# Mutating a minibinder against a TPA1/OFD1 N-terminal domain protein

The starting design is a 63-residue minibinder that lays two helices against a mostly helical patch of its target, a prolyl 3,4-dihydroxylase TPA1/OFD1 N-terminal domain-containing protein from Morganellaceae.

Target sequence: MSIKDLHAAFKNKGYVSFSIDEFFPEFSFFSDNFNSINDSEWSYIIKNRYGEHDFYLSENSMEEIEREKLLSFEDYNNGVFSFSFRRLPDNDRSGKITYFSAIKDIVGSEKFKSFLTSITGRKIKKMALLYLNRFDKGDFLTTHCDPGESFGIVINLTDNWNPNHGGLTVILDNERKFIVDTLVPYNLTTLIFDTSEKEIPHFVSMVTAESKKKRMALVVRYD

Starting binder: MTKKERIQAILDKFNKKLKVFLKKWAKIFEENGGGDQDLKDFASGLRTPLKVLKMQIQEVLDD

The binder's first helix covers target Pro25 and Phe29, with lysines reaching to target Glu22 and Asp32. Its second helix runs from target Lys111 past Phe30 to Tyr99. All structures here are computed predictions, and the effects are judged from their interfaces rather than measured.

Each mutant is made from and compared with the reference, meaning the best design so far.

## 1. K27E and I28W

In the first helix, binder Lys27 forms a salt bridge with target Glu22, while Ile28 rests against target Phe23 and Pro25. The double mutant is predicted to bind far more weakly and has no reliable bound position. Charge repulsion or an oversized tryptophan could be responsible, but the two effects cannot be separated.

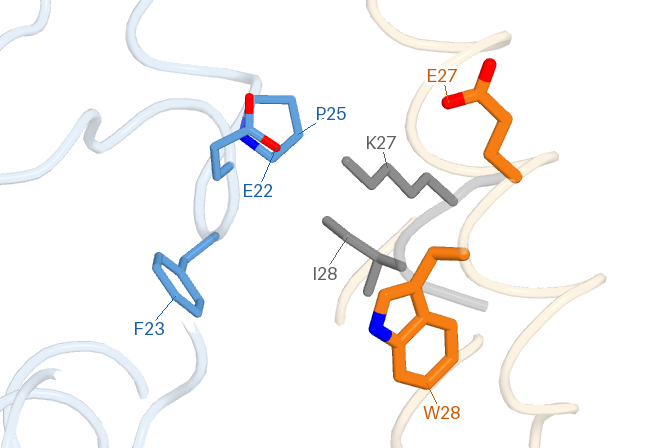
K27E and I28W overlaid near target Glu22, Phe23 and Pro25, with old side chains gray, new ones orange and target residues blue. Dashes in these pictures mark polar contacts in a single prediction; the text counts only contacts that most of the models share.

## 2. E59M

Binder Glu59, late in the second helix, lies against target Tyr99 and hydrogen-bonds to it. Methionine leaves predicted binding about the same. It keeps the packing but loses the hydrogen bond, while binder Lys51 gains one to target Ser101, perhaps compensating. The mutation is not carried forward.

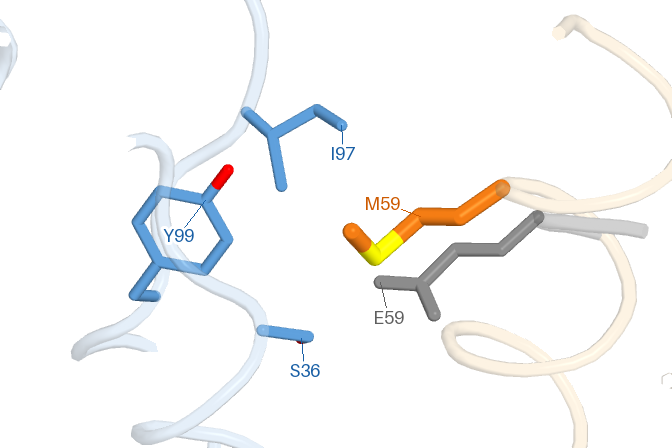
E59M with target Ser36, Ile97 and Tyr99.

## 3. F21H and I28Y

Binder Phe21 sits against target Pro25, Glu26 and Phe29, and Ile28, two turns along, meets target Phe23 and Pro25. Together these mutations are predicted to impair binding severely. No dependable complex emerges. Histidine may be too polar to replace the phenyl ring, or tyrosine too bulky for position 28.

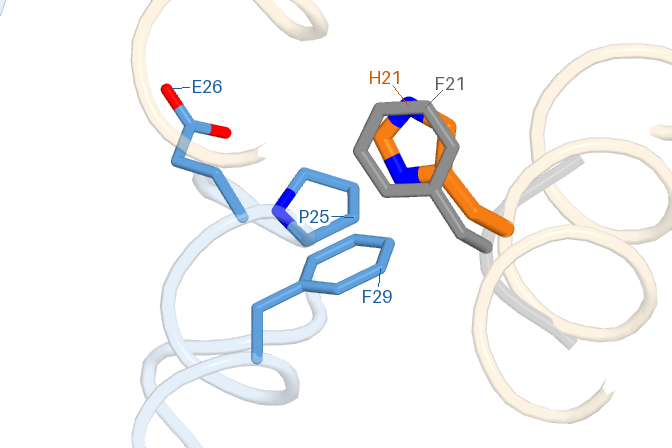
F21H with target Pro25, Glu26 and Phe29.

## 4. K13H and L18F

In the first helix, binder Lys13 pairs with target Asp32, and Leu18 only grazes target Phe29. Predicted binding is essentially unchanged, so neither mutation is kept. His13 trades the salt bridge for a hydrogen bond to the same aspartate, and Phe18 still hardly reaches Phe29, so its extra size seems to add little.

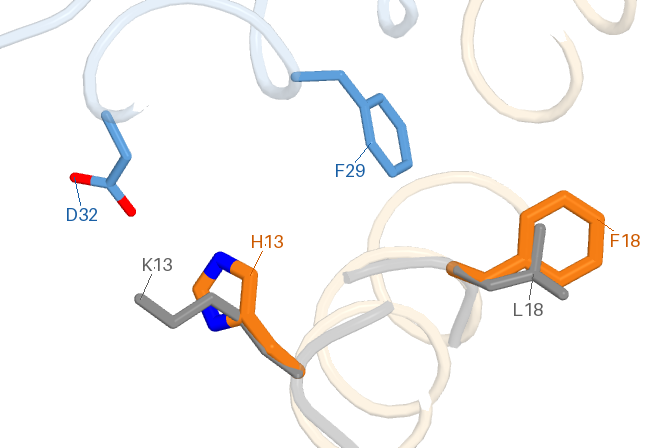
K13H and L18F with target Phe29 and Asp32.

## 5. D41Y

Binder Asp41, early in the second helix, lies against target Lys111 and forms a salt bridge with it. The tyrosine mutant is predicted to bind more weakly. Its ring still touches the lysine but offers no negative charge, suggesting that the ion pair matters beyond simple contact.

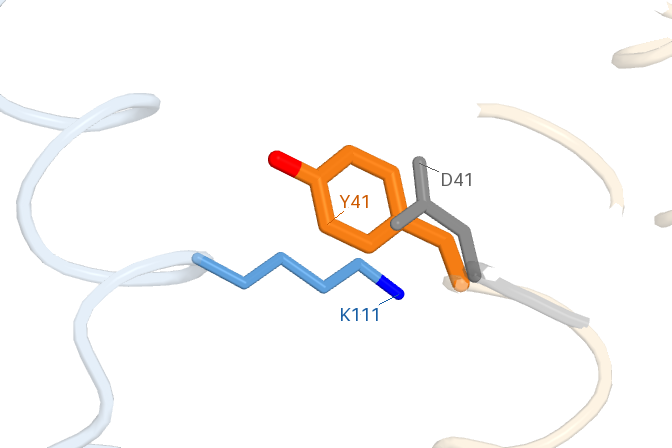
D41Y beside target Lys111.

## 6. F21K

Binder Phe21, which contacts target Pro25, Glu26 and Phe29, now changes alone. Lysine is predicted to impair binding greatly, and the binder cannot be placed with confidence. Although lysine could in principle pair with Glu26, a flexible charged chain probably cannot replace a flat, nonpolar ring against proline and phenylalanine.

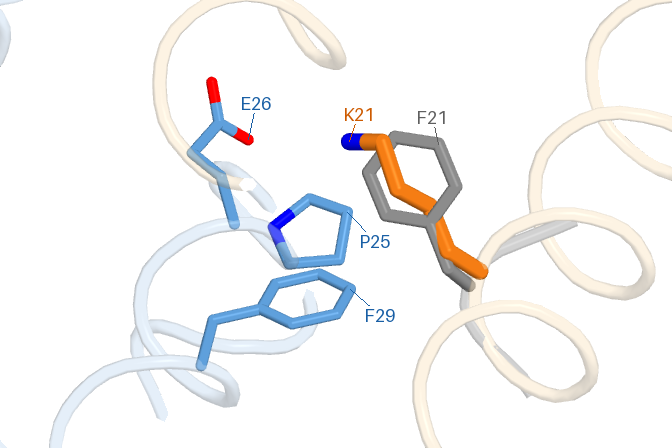
F21K with target Pro25, Glu26 and Phe29.

## 7. I28L

Binder Ile28, touching target Phe23 and Pro25, becomes its isomer leucine. Modelled binding stays about level, and the reference is unchanged. Leu28 retains only the Pro25 contact, while packing elsewhere shows both gains and losses. This position appears to tolerate another aliphatic side chain of the same size.

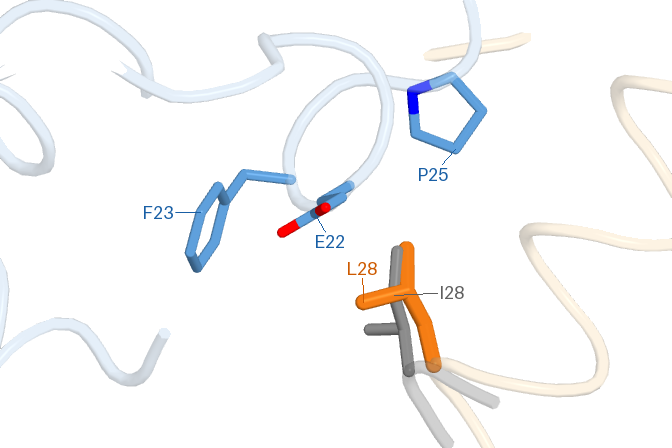
I28L with target Glu22, Phe23 and Pro25.

## 8. Q56L

In the second helix, binder Gln56 hydrogen-bonds to target Asn33 and leans on Tyr99. The leucine mutant is predicted to bind about as tightly as the reference and is not kept. Leu56 merely brushes Asn33. Elsewhere, binder Leu18 settles against target Phe29, and Lys13 loses its salt bridge to target Asp32. The glutamine's hydrogen bond looks dispensable.

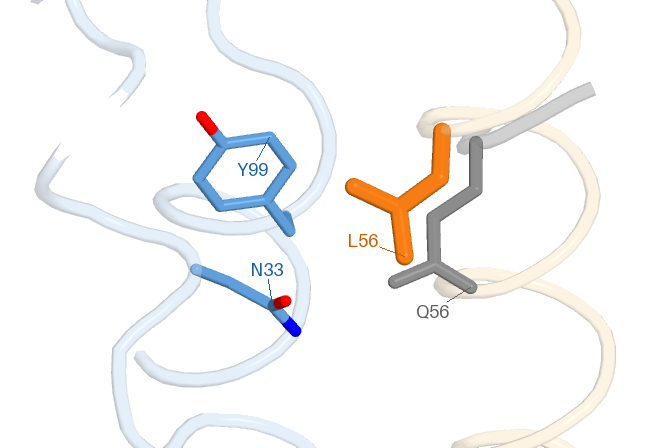
Q56L with target Asn33 and Tyr99.

## 9. Q56M

The same binder glutamine, in contact with target Asn33 and Tyr99, becomes methionine. Predicted binding again holds steady, and Gln56 stays. Met56 lies against Tyr99 and makes a backbone hydrogen bond with it, while binder Met55 reaches target Ala102. One set of contacts seems to replace another of similar value.

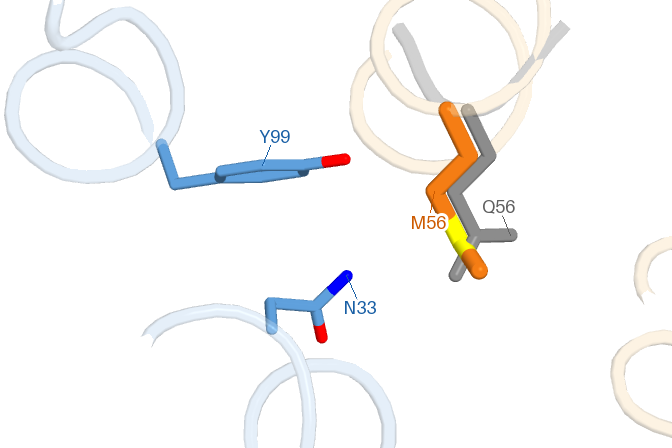
Q56M with target Asn33 and Tyr99.

## 10. W25L

Binder Trp25, in the first helix, rests on target Pro25. With leucine there, the design is predicted to bind much more weakly and has no trustworthy docked arrangement. That contact alone hardly explains so large an effect. The broad indole may cover surface that leucine cannot, or help brace the binder's helices.

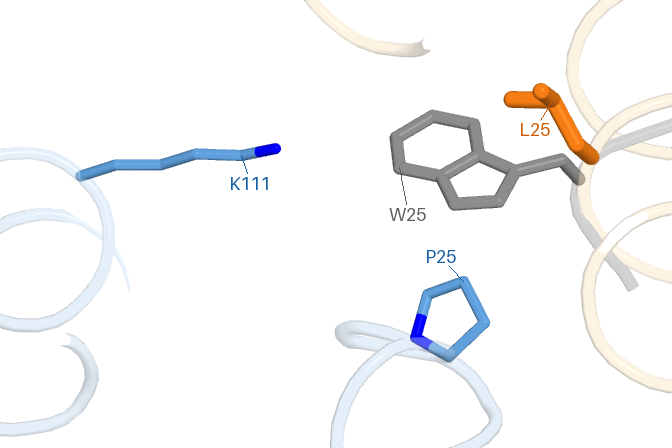
W25L with target Pro25 and Lys111.

## 11. Q8E

Binder Gln8, early in the first helix, makes no lasting contact with the target. Glutamate has no appreciable effect on predicted binding and is not retained. It also stays clear of the target. Some contacts elsewhere drop away, including the salt bridge from binder Lys17 to target Asp32, apparently at little cost.

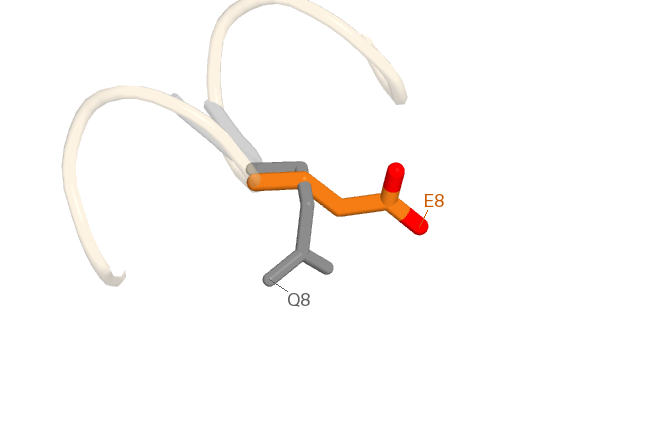
Q8E, with no target residue near enough to be drawn.

## 12. G45A and P49A

These positions lie a turn apart in the binder's second helix, where Gly45 skims target Glu26 and Pro49 contacts target Phe29. The double mutant is predicted to bind far more tightly and becomes the reference.

Ala45 now sits against Glu26, and Ala49 preserves the Phe29 contact. The gain comes despite binder Lys13 approaching the like-charged target Lys213. Glycine is flexible and proline lacks the amide hydrogen used in helical bonding, so the alanines plausibly steady the helix as well as adding contact. Neither can be credited alone.

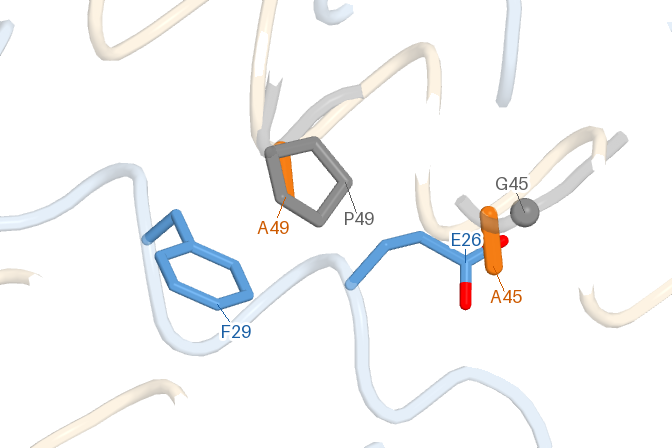
G45A and P49A with target Glu26 and Phe29.

## 13. M55I

In the new reference, binder Met55 touches Thr98 in a target loop. Isoleucine is predicted to improve binding, and this mutant takes over as the reference.

Ile55 nestles against target Ile97, Thr98 and Tyr99, and binder Val52 also reaches Tyr99. The compact, branched side chain probably fits this surface better than flexible methionine. Binder Lys13 is no longer close to target Lys213, and both it and Lys17 lose their salt bridges to target Asp32, which again seem expendable.

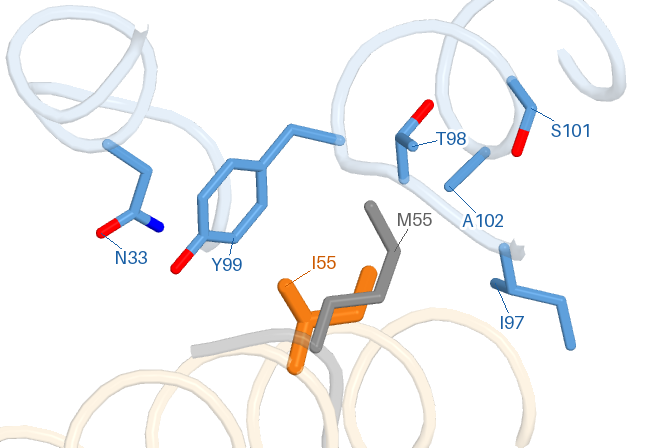
M55I with target Ile97, Thr98, Tyr99 and their neighbors.

## 14. D41S and A45E

Binder Asp41 pairs with target Lys111, and Ala45 lies against target Glu26. This combination is predicted to impair binding sharply, leaving no credible bound model. Serine removes the charge facing the lysine, while glutamate puts a larger, negative side chain beside a target acid. Either or both could account for the loss.

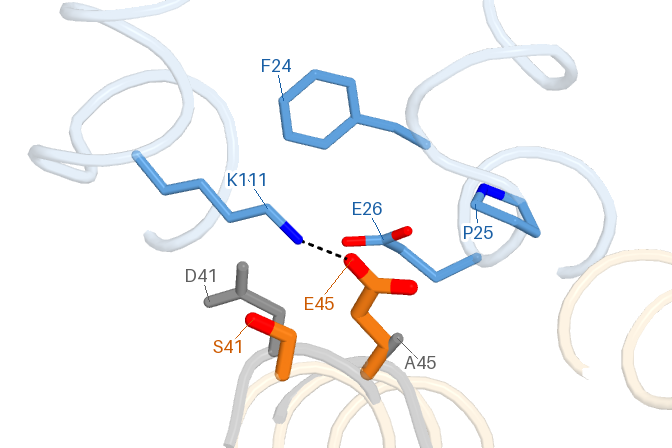
D41S and A45E with target Phe24, Pro25, Glu26 and Lys111.

## 15. F21Y and D41Y

Binder Phe21 covers target Pro25, Glu26 and Phe29, while Asp41 holds target Lys111. With tyrosine at both positions, the design is predicted to bind far more weakly, and its placement is uncertain. D41Y was already unfavorable in the starting design. The larger loss here suggests that a hydroxyl at position 21 is also unwelcome, though F21Y is not isolated and the reference differs.

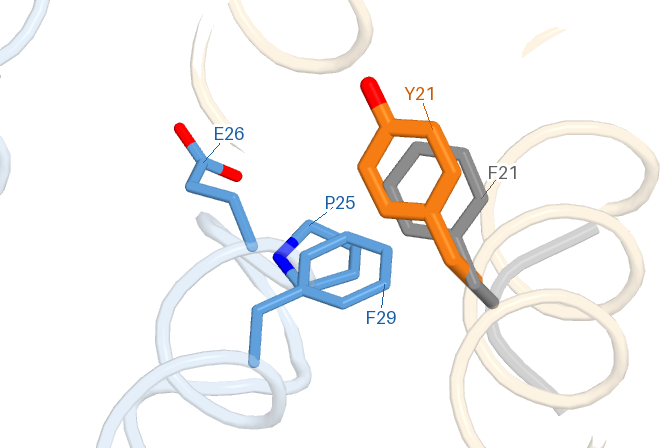
F21Y with target Pro25, Glu26 and Phe29.

## 16. K24E and Q56A

Binder Lys24 now forms salt bridges with target Asp21 and Glu22 and touches Pro25, while Gln56 contacts target Asn33 and Tyr99. The pair of mutations is predicted to impair binding.

Glu24 still touches Pro25 but loses the salt bridges and brings a negative charge near Asp21. Ala56 makes only a backbone hydrogen bond with Tyr99. Binder Ile55 also loses target Ile97, and Glu59 its hydrogen bond to Tyr99. Since position 56 tolerated other changes, the charge reversal is the likelier cause, although alanine's small size may contribute.

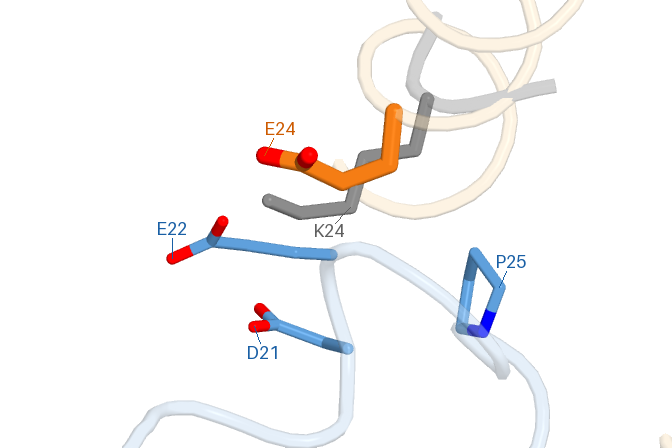
K24E with target Asp21, Glu22 and Pro25.

## 17. K24M and K51W

Binder Lys24 pairs with target Asp21 and Glu22, while Lys51 pairs with target Asp105 and lies along Ile97 and Ala102. This mutant is predicted to bind much more weakly.

Met24 touches target Asp21, Glu22 and Pro25, and Trp51 touches target Thr98 and Ala102, but neither can form a salt bridge. Binder Thr48 and Val52 lose some packing, although Lys17 regains its pairing with target Asp32. Lost charge complementarity and the bulk of tryptophan are both plausible causes.

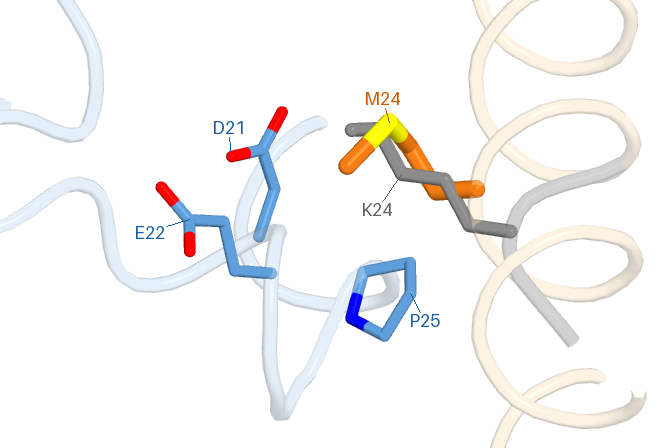
K24M with target Asp21, Glu22 and Pro25.

## What this target wants from a binder

The best design is mutant 13, carrying G45A, P49A and M55I. It is predicted to bind far more tightly than the start, with a confidently modelled interface.

Final binder: MTKKERIQAILDKFNKKLKVFLKKWAKIFEENGGGDQDLKDFASALRTALKVLKIQIQEVLDD

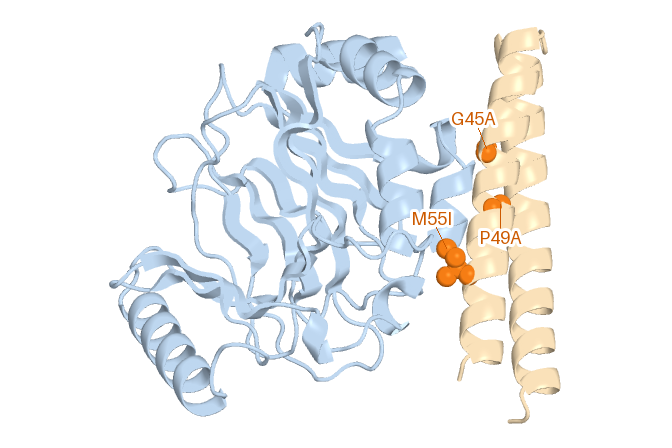
The final complex, with the target pale blue, the binder pale orange and the side chains changed from the start as orange spheres.

On the binder's first helix, the predictions favor large aromatics, Phe21 and Trp25, over the target patch around Pro25 and Phe29. On the second, they favor small, helix-forming alanines at 45 and 49 together, and branched Ile55 against target Ile97, Thr98 and Tyr99.

Around this core, they favor complementary charges: binder Asp41 for target Lys111 and, judging only from double mutants, Lys24 for target Asp21 and Glu22 and Lys51 for target Asp105. Salt bridges to target Asp32 and side-chain hydrogen bonds from binder positions 56 and 59 appear optional.

The predictions argue against lysine at 21, leucine at 25 and tyrosine at 41. Less directly, they also discourage polar rings at 21, bulky aromatics at 28 or 51, and glutamate at 24, 27 or 45, where the binder faces the target's own acidic residues.